User: The target is the replication initiation protein from Salmonella enterica.

Target sequence: MPFPSRPLCSDDLSHGIWRETLEDALRRPYIQANPQRRVWVLLFDVDHPLAAMAWDAAGLPPPTWTAQNPENGHAHIAYALSAPVAKSDAARLKPLRLLARIQHAMTDALSADRGYVGLITKTPNHARWCTTVGRP

Starting minibinder: QYIDARKFTDYKDDSADYVGFRINTPDSTPDISYWGVFSVKDDKLSGVFRVKNGVATQIKEFKDQ

Predicted starting complex, target first:
């Protein structure tokens, strides 16, 4: 998983975010998934008690992972891309616009939070979350 | 409708009639992959397709565009 080399992370979002090495950041419950210059994963924030299963109801393929808050059932749903999309100023804008349309359609299908920008996500496999990941 | 999935590896061929983004899923194998597909000529999102043995089958239709 091509997380940033120095991702933003947090243990409590109300106390701020900061950068650490990837190794240390993965030990925090919240992490930046996409580097500033690349999108390698589509992230969705679904805010209801059965959120980790929302993809099945929406008719979408099984996600790369889900990370669910066991206290309220709210979940982040993640779909990794086999070929990440560049976001730099030199990047071609057409793939980014197409990816945004796909993300928007999936947001609607999942009834995901339209205000979620996807900078910070629940860290997959962190002990705070119930994480479902693909088979090895 | 058949789409040759090799035309959609990594969305980089902008002269194609269709572009796709391959999604990694837990049940992907060398023979099975999933793609979000956009029709360039029709200027609309075609849906999510499952590719099995070189044959693309639509598994999700999106209503927005």
């Amino acid at each position: 998983m091509p997380f940033p080399s120095r991702p933003l992370c947090s243990d409590d979002l109300s106390h701020g975010i900061w950068r650490e090495t990837l190794e240390d950041a993965l030990r925090r419950p919240y992490i930046q998934a996409n580097p500033q210059r690349r999108v390698w994963v589509l992230l969705f924030d679904v805010d209801h008690p059965l959120a980790a299963m929302a993809w099945d109801a929406a008719g979408l393929p099984p996600p790369t992972w889900t990370a669910q808050n066991p206290e309220n059932g709210h979940a982040h749903i993640a779909y990794a891309l086999s070929a990440p999309v560049a976001k730099s100023d030199a990047a071609r804008l057409k793939p980014l616009r197409l990816l945004a349309r796909i993300q928007h359609a999936m947001t609607d299908a999942l009834s995901a939070d339209r205000g979620y920008v996807g900078l910070i996500t629940k860290t997959p496999n962190h002990a705070r979350w119930c994480t479902t990941v693909g088979r090895p | 409708q058949y789409i040759d999935a090799r035309k959609f590896t990594d969305y980089k061929d902008d002269s194609a009639d269709y572009v796709g983004f391959r999604i990694n899923t837990p049940d992907s194998t060398p023979d099975i992959s999933y793609w979000g597909v956009f029709s360039v000529k029709d200027d609309k999102l075609s849906g999510v397709f499952r590719v099995k043995n070189g044959v693309a089958t639509q598994i999700k239709e999106f209503k927005d565009q």

All structures and binding effects discussed here come from computation, not measurement.

Does the R22Y/L45W variant retain less affinity for the target than the starting design, our reference?

Advisor: Yes, it is predicted to retain far less. In the reference, binder strand residue Arg22 pairs its backbone with target Ser82, and Leu45, on another strand, rests against target Ile102. The variant has no reliable placement, so the two aromatic rings may be too bulky, but neither can be blamed alone.

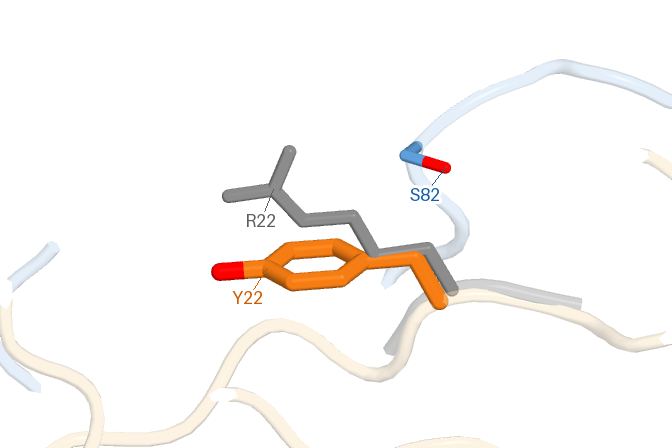
R22Y beside target Ser82, with the old side chain gray, the new one orange and target residues blue. Only one of the repeated predictions is pictured each time, with dashes for its possible hydrogen bonds; the description keeps to bonds found in a majority of the models.

User: Weaker or stronger: the binder with F21L/V40W?

Advisor: Weaker, as modelled. Binder Phe21 extends from a strand into a hydrophobic patch of target Val85, Pro95, Leu98, Leu99 and Ile102, while loop residue Val40 only grazes target Lys94. One side chain shrinks and the other grows, and the uncertain structure cannot show which matters.

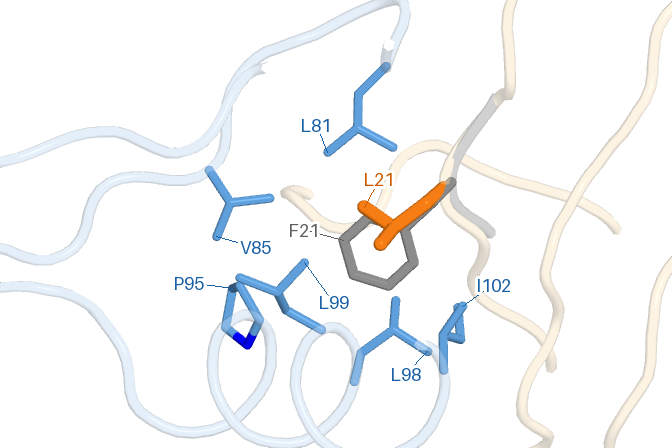
F21L with target Leu81, Val85, Pro95, Leu98, Leu99 and Ile102.

User: Is D14Q/R22T/N24H likely to be harmful to binding?

Advisor: Yes, likely very harmful. In the reference, binder Asp14 forms a salt bridge with target Arg92, Arg22 pairs with target Ser82, and loop residue Asn24 hydrogen-bonds to target Thr64, Ala80 and Ser82. Glutamine removes the charge, and the other substitutions could disturb the backbone pairing, though no dependable complex emerges to confirm it.

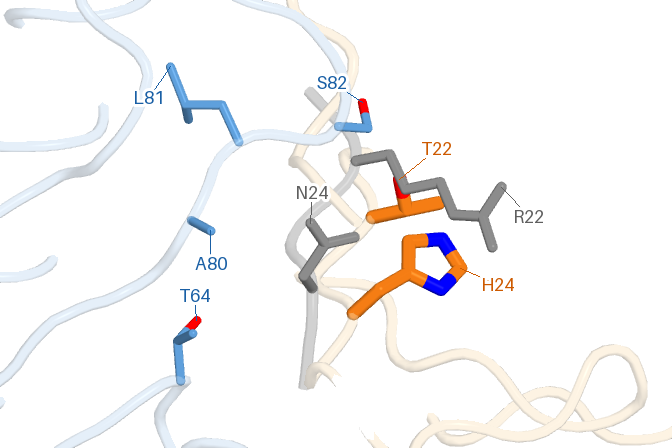
N24H and R22T with target Thr64, Ala80, Leu81 and Ser82.

User: Does F62Y leave less affinity than the reference has?

Advisor: Yes, the prediction is for less. Phe62, in the binder's C-terminal loop, lies against target Leu60, Ala105 and Met106. Tyrosine adds only a hydroxyl, yet the binding mode becomes uncertain. This nonpolar spot probably has little room for a longer, more polar side chain.

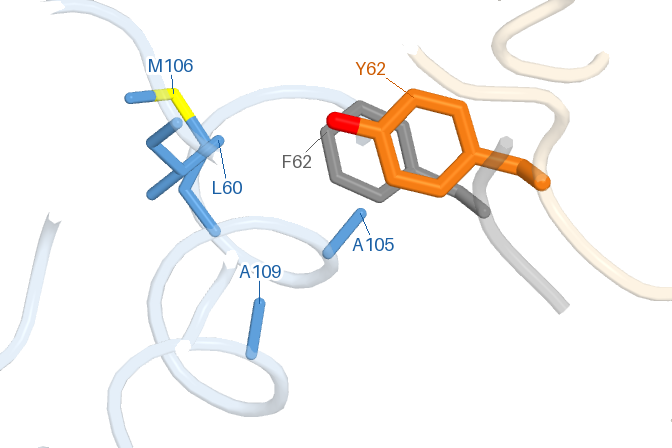
F62Y, laid onto the earlier design's pose, with target Leu60, Ala105, Met106 and Ala109.

User: Weaker or stronger with K44R/L45E/I59T?

Advisor: Predicted weaker, with no settled position on the target. All are binder strand positions: Lys44 brushes target Arg101, Leu45 contacts target Ile102, and Ile59 skims target Gly59 and Pro61. Putting a charge against isoleucine is a plausible cost, but it is not tested separately.

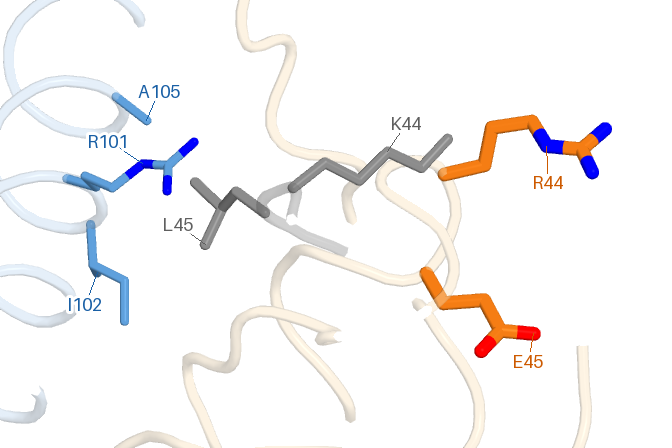
L45E and K44R, laid onto the earlier design's pose, with target Arg101, Ile102 and Ala105.

User: Is P26L/L45Y/K60M likely to hurt binding?

Advisor: Yes, it probably does. Binder loop residue Pro26 sits against target Pro62, Pro63 and Gly134, and binder Lys60 hydrogen-bonds to the backbone of target Ala58. Methionine's side chain cannot donate that bond, leucine loosens the loop, and Tyr45 adds bulk near target Ile102. The modelled complex is too doubtful to separate these effects.

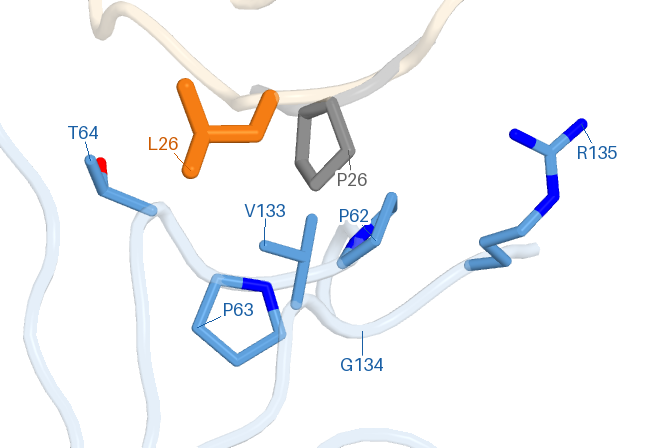
P26L with target Pro62, Pro63, Thr64, Val133, Gly134 and Arg135.

User: Does R22Q/Q65E retain less affinity than the reference?

Advisor: No, it is computed to retain about the same, and the reference stays. Binder Gln22 keeps arginine's backbone pairing and packing with target Ser82, suggesting that the positive charge is dispensable. At the binder's C-terminus, Glu65 gives up glutamine's faint contact with target Arg101. Binder Asp43 also loses its backbone hydrogen bond to that arginine.

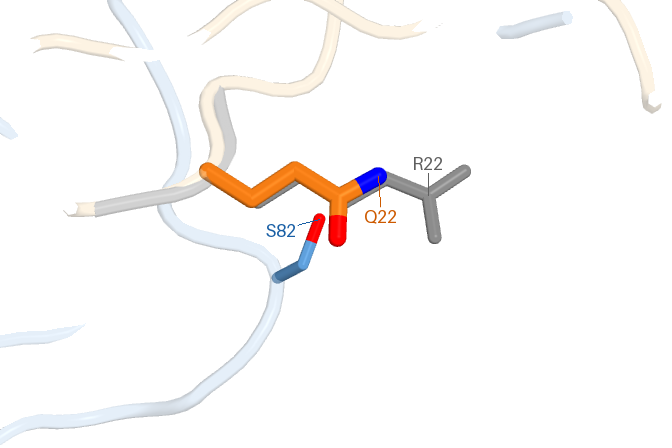
R22Q beside target Ser82.

User: Weaker or stronger: the binder with K12P?

Advisor: Much weaker, according to the prediction. Binder loop residue Lys12 hydrogen-bonds through its backbone to target Arg92, and the variant cannot be placed with confidence. Proline lacks an amide hydrogen and restricts backbone angles, so it may distort this loop.

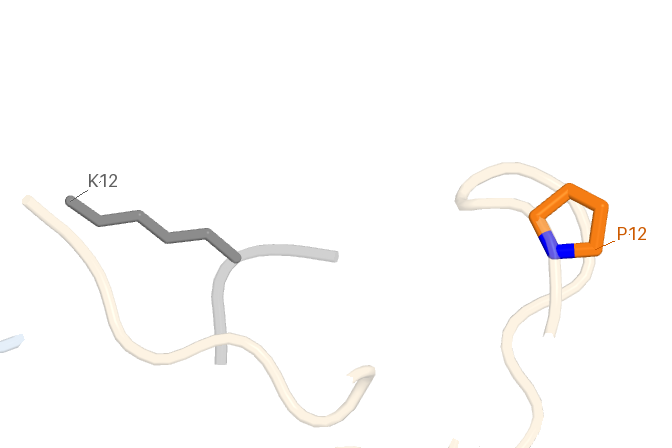
K12P, laid onto the earlier design's pose, with no target residue near enough to be drawn.

User: Is F21V/F62M/Q65M likely to be harmful?

Advisor: Yes, likely severely so. Binder Phe21 and Phe62 both cover hydrophobic target surface, around Leu98 and Met106 respectively, whereas Gln65 hardly reaches target Arg101. Replacing both rings at once, one with a short valine, may leave too little packing, although the variant yields no trustworthy structure to check.

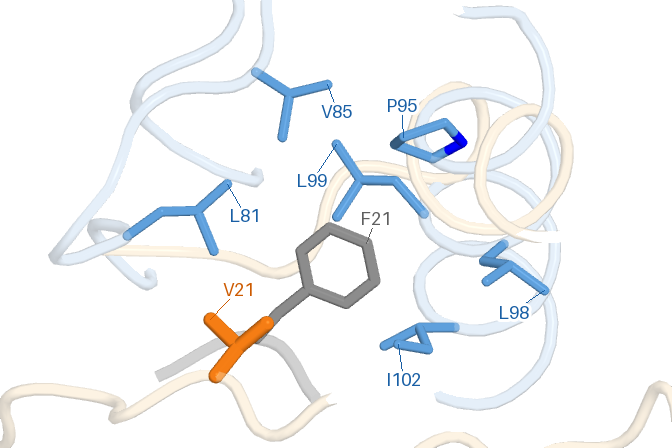
F21V, laid onto the earlier design's pose, with target Leu81, Val85, Pro95, Leu98, Leu99 and Ile102.

User: Does the T25Y variant retain less affinity than the reference?

Advisor: No, it is predicted to hold far more, and it becomes the reference. Binder loop residue Thr25 lies against target Pro61. Tyrosine instead hydrogen-bonds to the backbone of target Pro62 and packs against Pro62, Thr64, Gly134, Arg135 and Pro136. Aromatic rings stack well on prolines, which probably contributes.

Other contacts shift too. Binder Ile23 picks up target Pro61, binder Tyr11 moves from target Pro84 and Val85 to Lys94 and Leu98, and binder Asp14 loses its salt bridge to target Arg92.

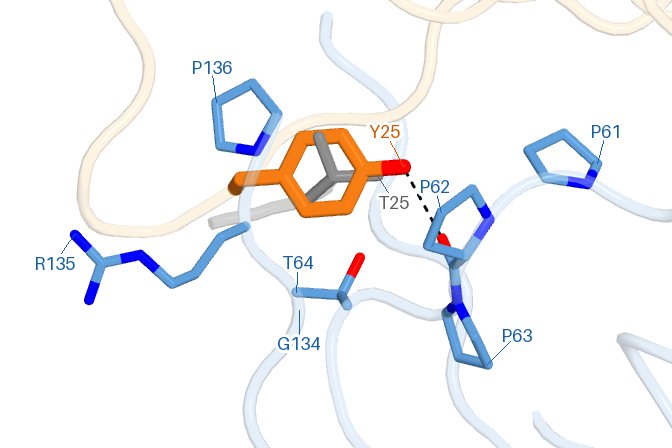
T25Y, with the old binder laid onto the new pose, among target Pro61, Pro62, Thr64, Gly134, Arg135 and Pro136.

User: Weaker or stronger with P26L on this reference?

Advisor: Weaker in the model. Binder Pro26 now touches target Met1 and Val133, and leucine does the same, so the local contacts don't explain the drop. Farther off, binder Tyr11 leaves target Lys94 and Leu98, while binder Asp14 meets Lys94. Proline's rigidity may help hold the loop carrying Tyr25.

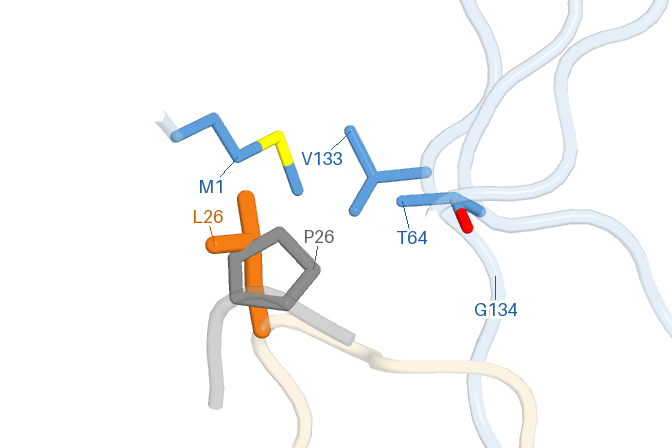
P26L with target Met1, Thr64, Val133 and Gly134.

User: Is P26Q likely to be harmful?

Advisor: Yes, likely very harmful, and no clear binding mode remains. Glutamine gives up proline's rigidity, as leucine does, and also brings a polar amide to nonpolar target Met1 and Val133. That could explain the larger penalty.

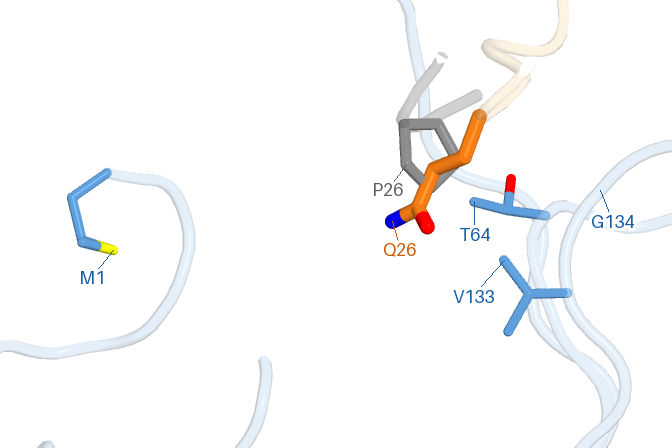
P26Q with target Met1, Thr64, Val133 and Gly134.

User: Does V19I/F21I retain less affinity than the reference?

Advisor: Yes, far less is expected. On the same binder strand, Val19 contacts target Leu98, and Phe21 now contacts target Ile102 and Met106. Both stay hydrophobic, yet the predicted placement is unreliable. Shape may be the problem, since isoleucine enlarges position 19 and branches close to the backbone at 21.

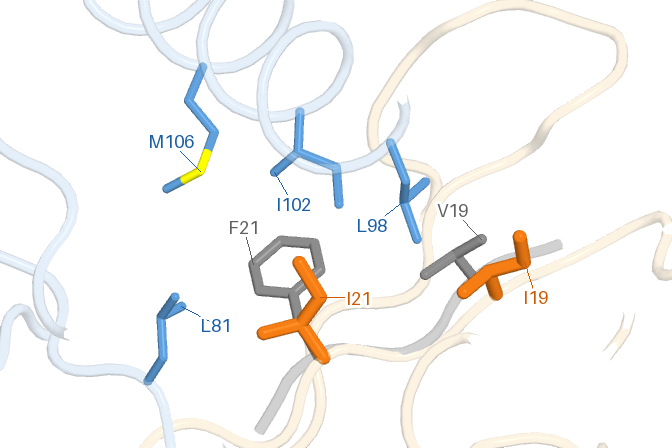
F21I and V19I with target Leu81, Leu98, Ile102 and Met106.

User: Weaker or stronger: the binder with F8M?

Advisor: Much weaker, as computed. Binder loop residue Phe8 packs against target Val85, Leu98 and Leu99. Methionine keeps those leucines and trades Val85 for Leu81 and Ile102, so contacts alone don't account for the loss. A flat, rigid ring may fill this patch better than a flexible chain.

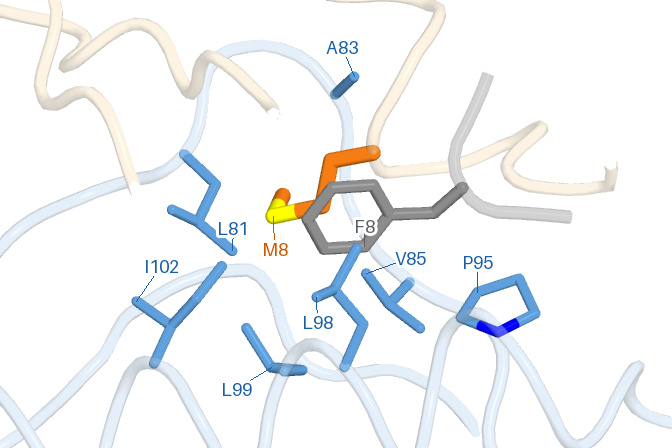
F8M with target Leu81, Val85, Leu98, Leu99 and Ile102.

User: Is F21L/N24W likely to harm binding?

Advisor: No, it is likely beneficial, and it becomes the reference. Binder Trp24 keeps asparagine's backbone hydrogen bonds to target Thr64 and Ala80 and its packing on Ala80 and Ser82, while adding packing against Met1 and Thr64. Binder position 21 shifts from target Ile102 and Met106 to Leu81, Leu98 and Leu99. Binder Tyr11 loses target Lys94, and binder Phe38 loses target Ile102.

The indole's broad surface may help, but neither substitution is isolated. F21L also appears in the earlier variant predicted weaker, so its companions or the shifted interface seem to matter.

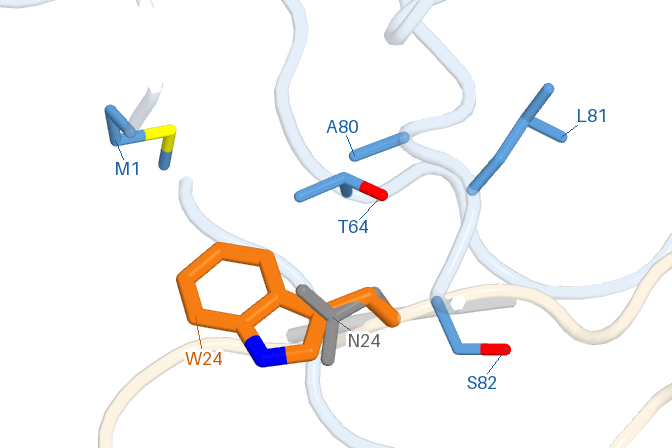
N24W with target Met1, Thr64, Ala80, Leu81 and Ser82.

User: Does R22T/F38M retain less affinity than the reference?

Advisor: Yes, less is predicted. Binder Thr22 keeps the backbone pairing with target Ser82 but loses packing and a hydrogen bond there. On the next binder strand, Phe38 contacts target Leu98 and Arg101, while methionine reaches only Leu98. Binder Leu21 trades target Leu81 for Ile102, which binder Leu45 leaves. Thinner packing may outweigh a new salt bridge from binder Asp14 to target Lys94.

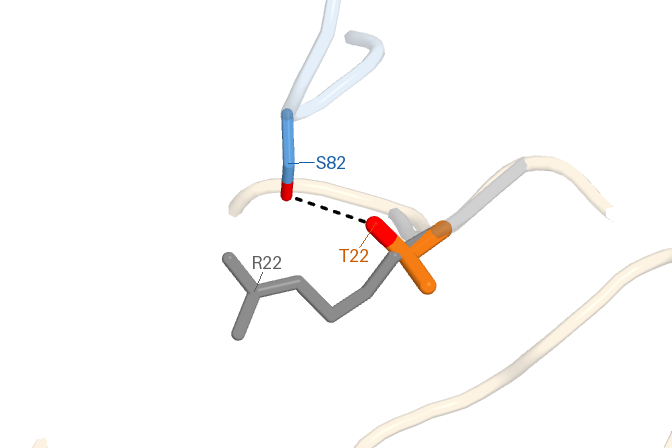
R22T beside target Ser82.

User: Weaker or stronger with F38Y/K44F?

Advisor: Neither, by prediction, so the reference stands. Binder Tyr38 keeps target Leu98 and loses Arg101, which suggests that packing on this arginine is not essential. Binder Phe44, like the lysine before it, only grazes Arg101, so its ring finds little to cover.

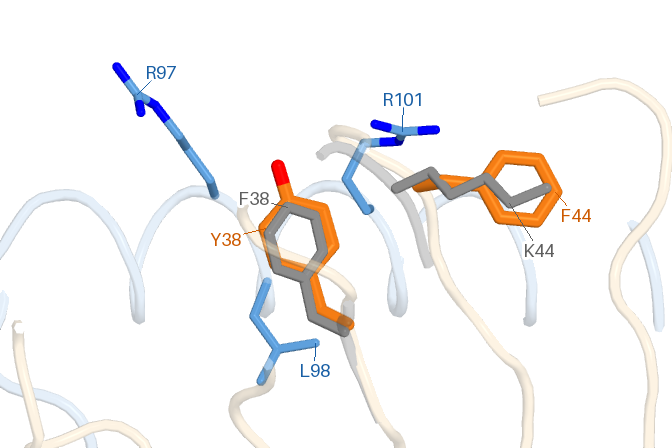
F38Y and K44F with target Arg97, Leu98 and Arg101.

User: Is G36A/F38E/F62L likely to be harmful?

Advisor: No, likely beneficial, and it becomes the reference. On a binder strand, Ala36 packs against target Ile102, which glycine scarcely reaches. Binder Glu38 keeps contact with target Leu98 and replaces ring packing on Arg101 with a salt bridge. Binder Leu62 keeps target Ala105 but gives up Leu60 and Met106.

Elsewhere, binder Asp43 gains a salt bridge to target Arg97, binder Leu21 gains target Ile102, and binder Leu45 moves from Ile102 to Arg101. Matching the helix's positive charge plausibly helps, though the credit belongs to the combination.

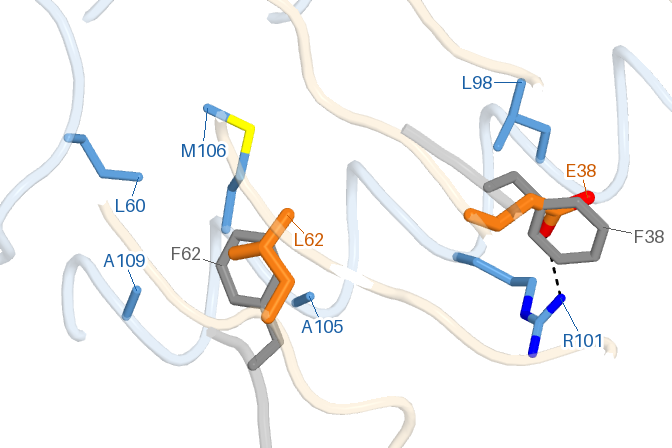
F62L and F38E with target Leu60, Leu98, Arg101, Ala105, Met106 and Ala109.

User: Which design is best overall?

Advisor: The one carrying F21L/N24W/T25Y/G36A/F38E/F62L. It is predicted to bind far better than the start, with a confidently modelled interface.

Final sequence: QYIDARKFTDYKDDSADYVGLRIWYPDSTPDISYWAVESVKDDKLSGVFRVKNGVATQIKELKDQ

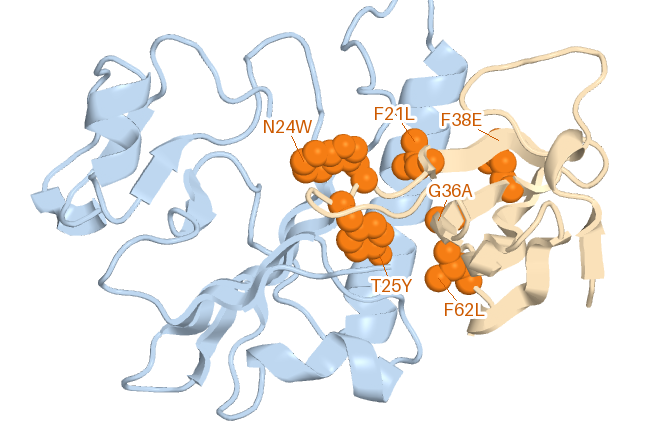
The final complex, with the target pale blue, the binder pale orange and side chains that differ from the start as orange spheres.

User: What does this target want from a binder?

Advisor: The predictions favor a backbone at binder positions 22 and 24 that hydrogen-bonds to target Ser82, Ala80 and Thr64, with a long side chain at 22 and room for tryptophan at 24. Tyr25, against target Pro62 and Gly134 to Pro136, gives the clearest single gain, and is best followed by Pro26.

The hydrophobic face around target Leu98, Leu99 and Ile102 suits binder Phe8, Leu21 and a small Ala36. Target Arg97 and Arg101 invite acidic partners, supplied by binder Asp43 and, for Arg101, also Glu38 and Asp64. Binder Ile23 and Tyr34 cover target Pro61, and a nonpolar residue at 62 meets target Ala105.

The predictions argue against proline at binder position 12, methionine at 8, tyrosine at 62, and leucine or glutamine at 26. Aromatic or acidic residues at 45 and beta-branched ones at 21 or 22 also fare poorly, though they are seen only alongside other substitutions.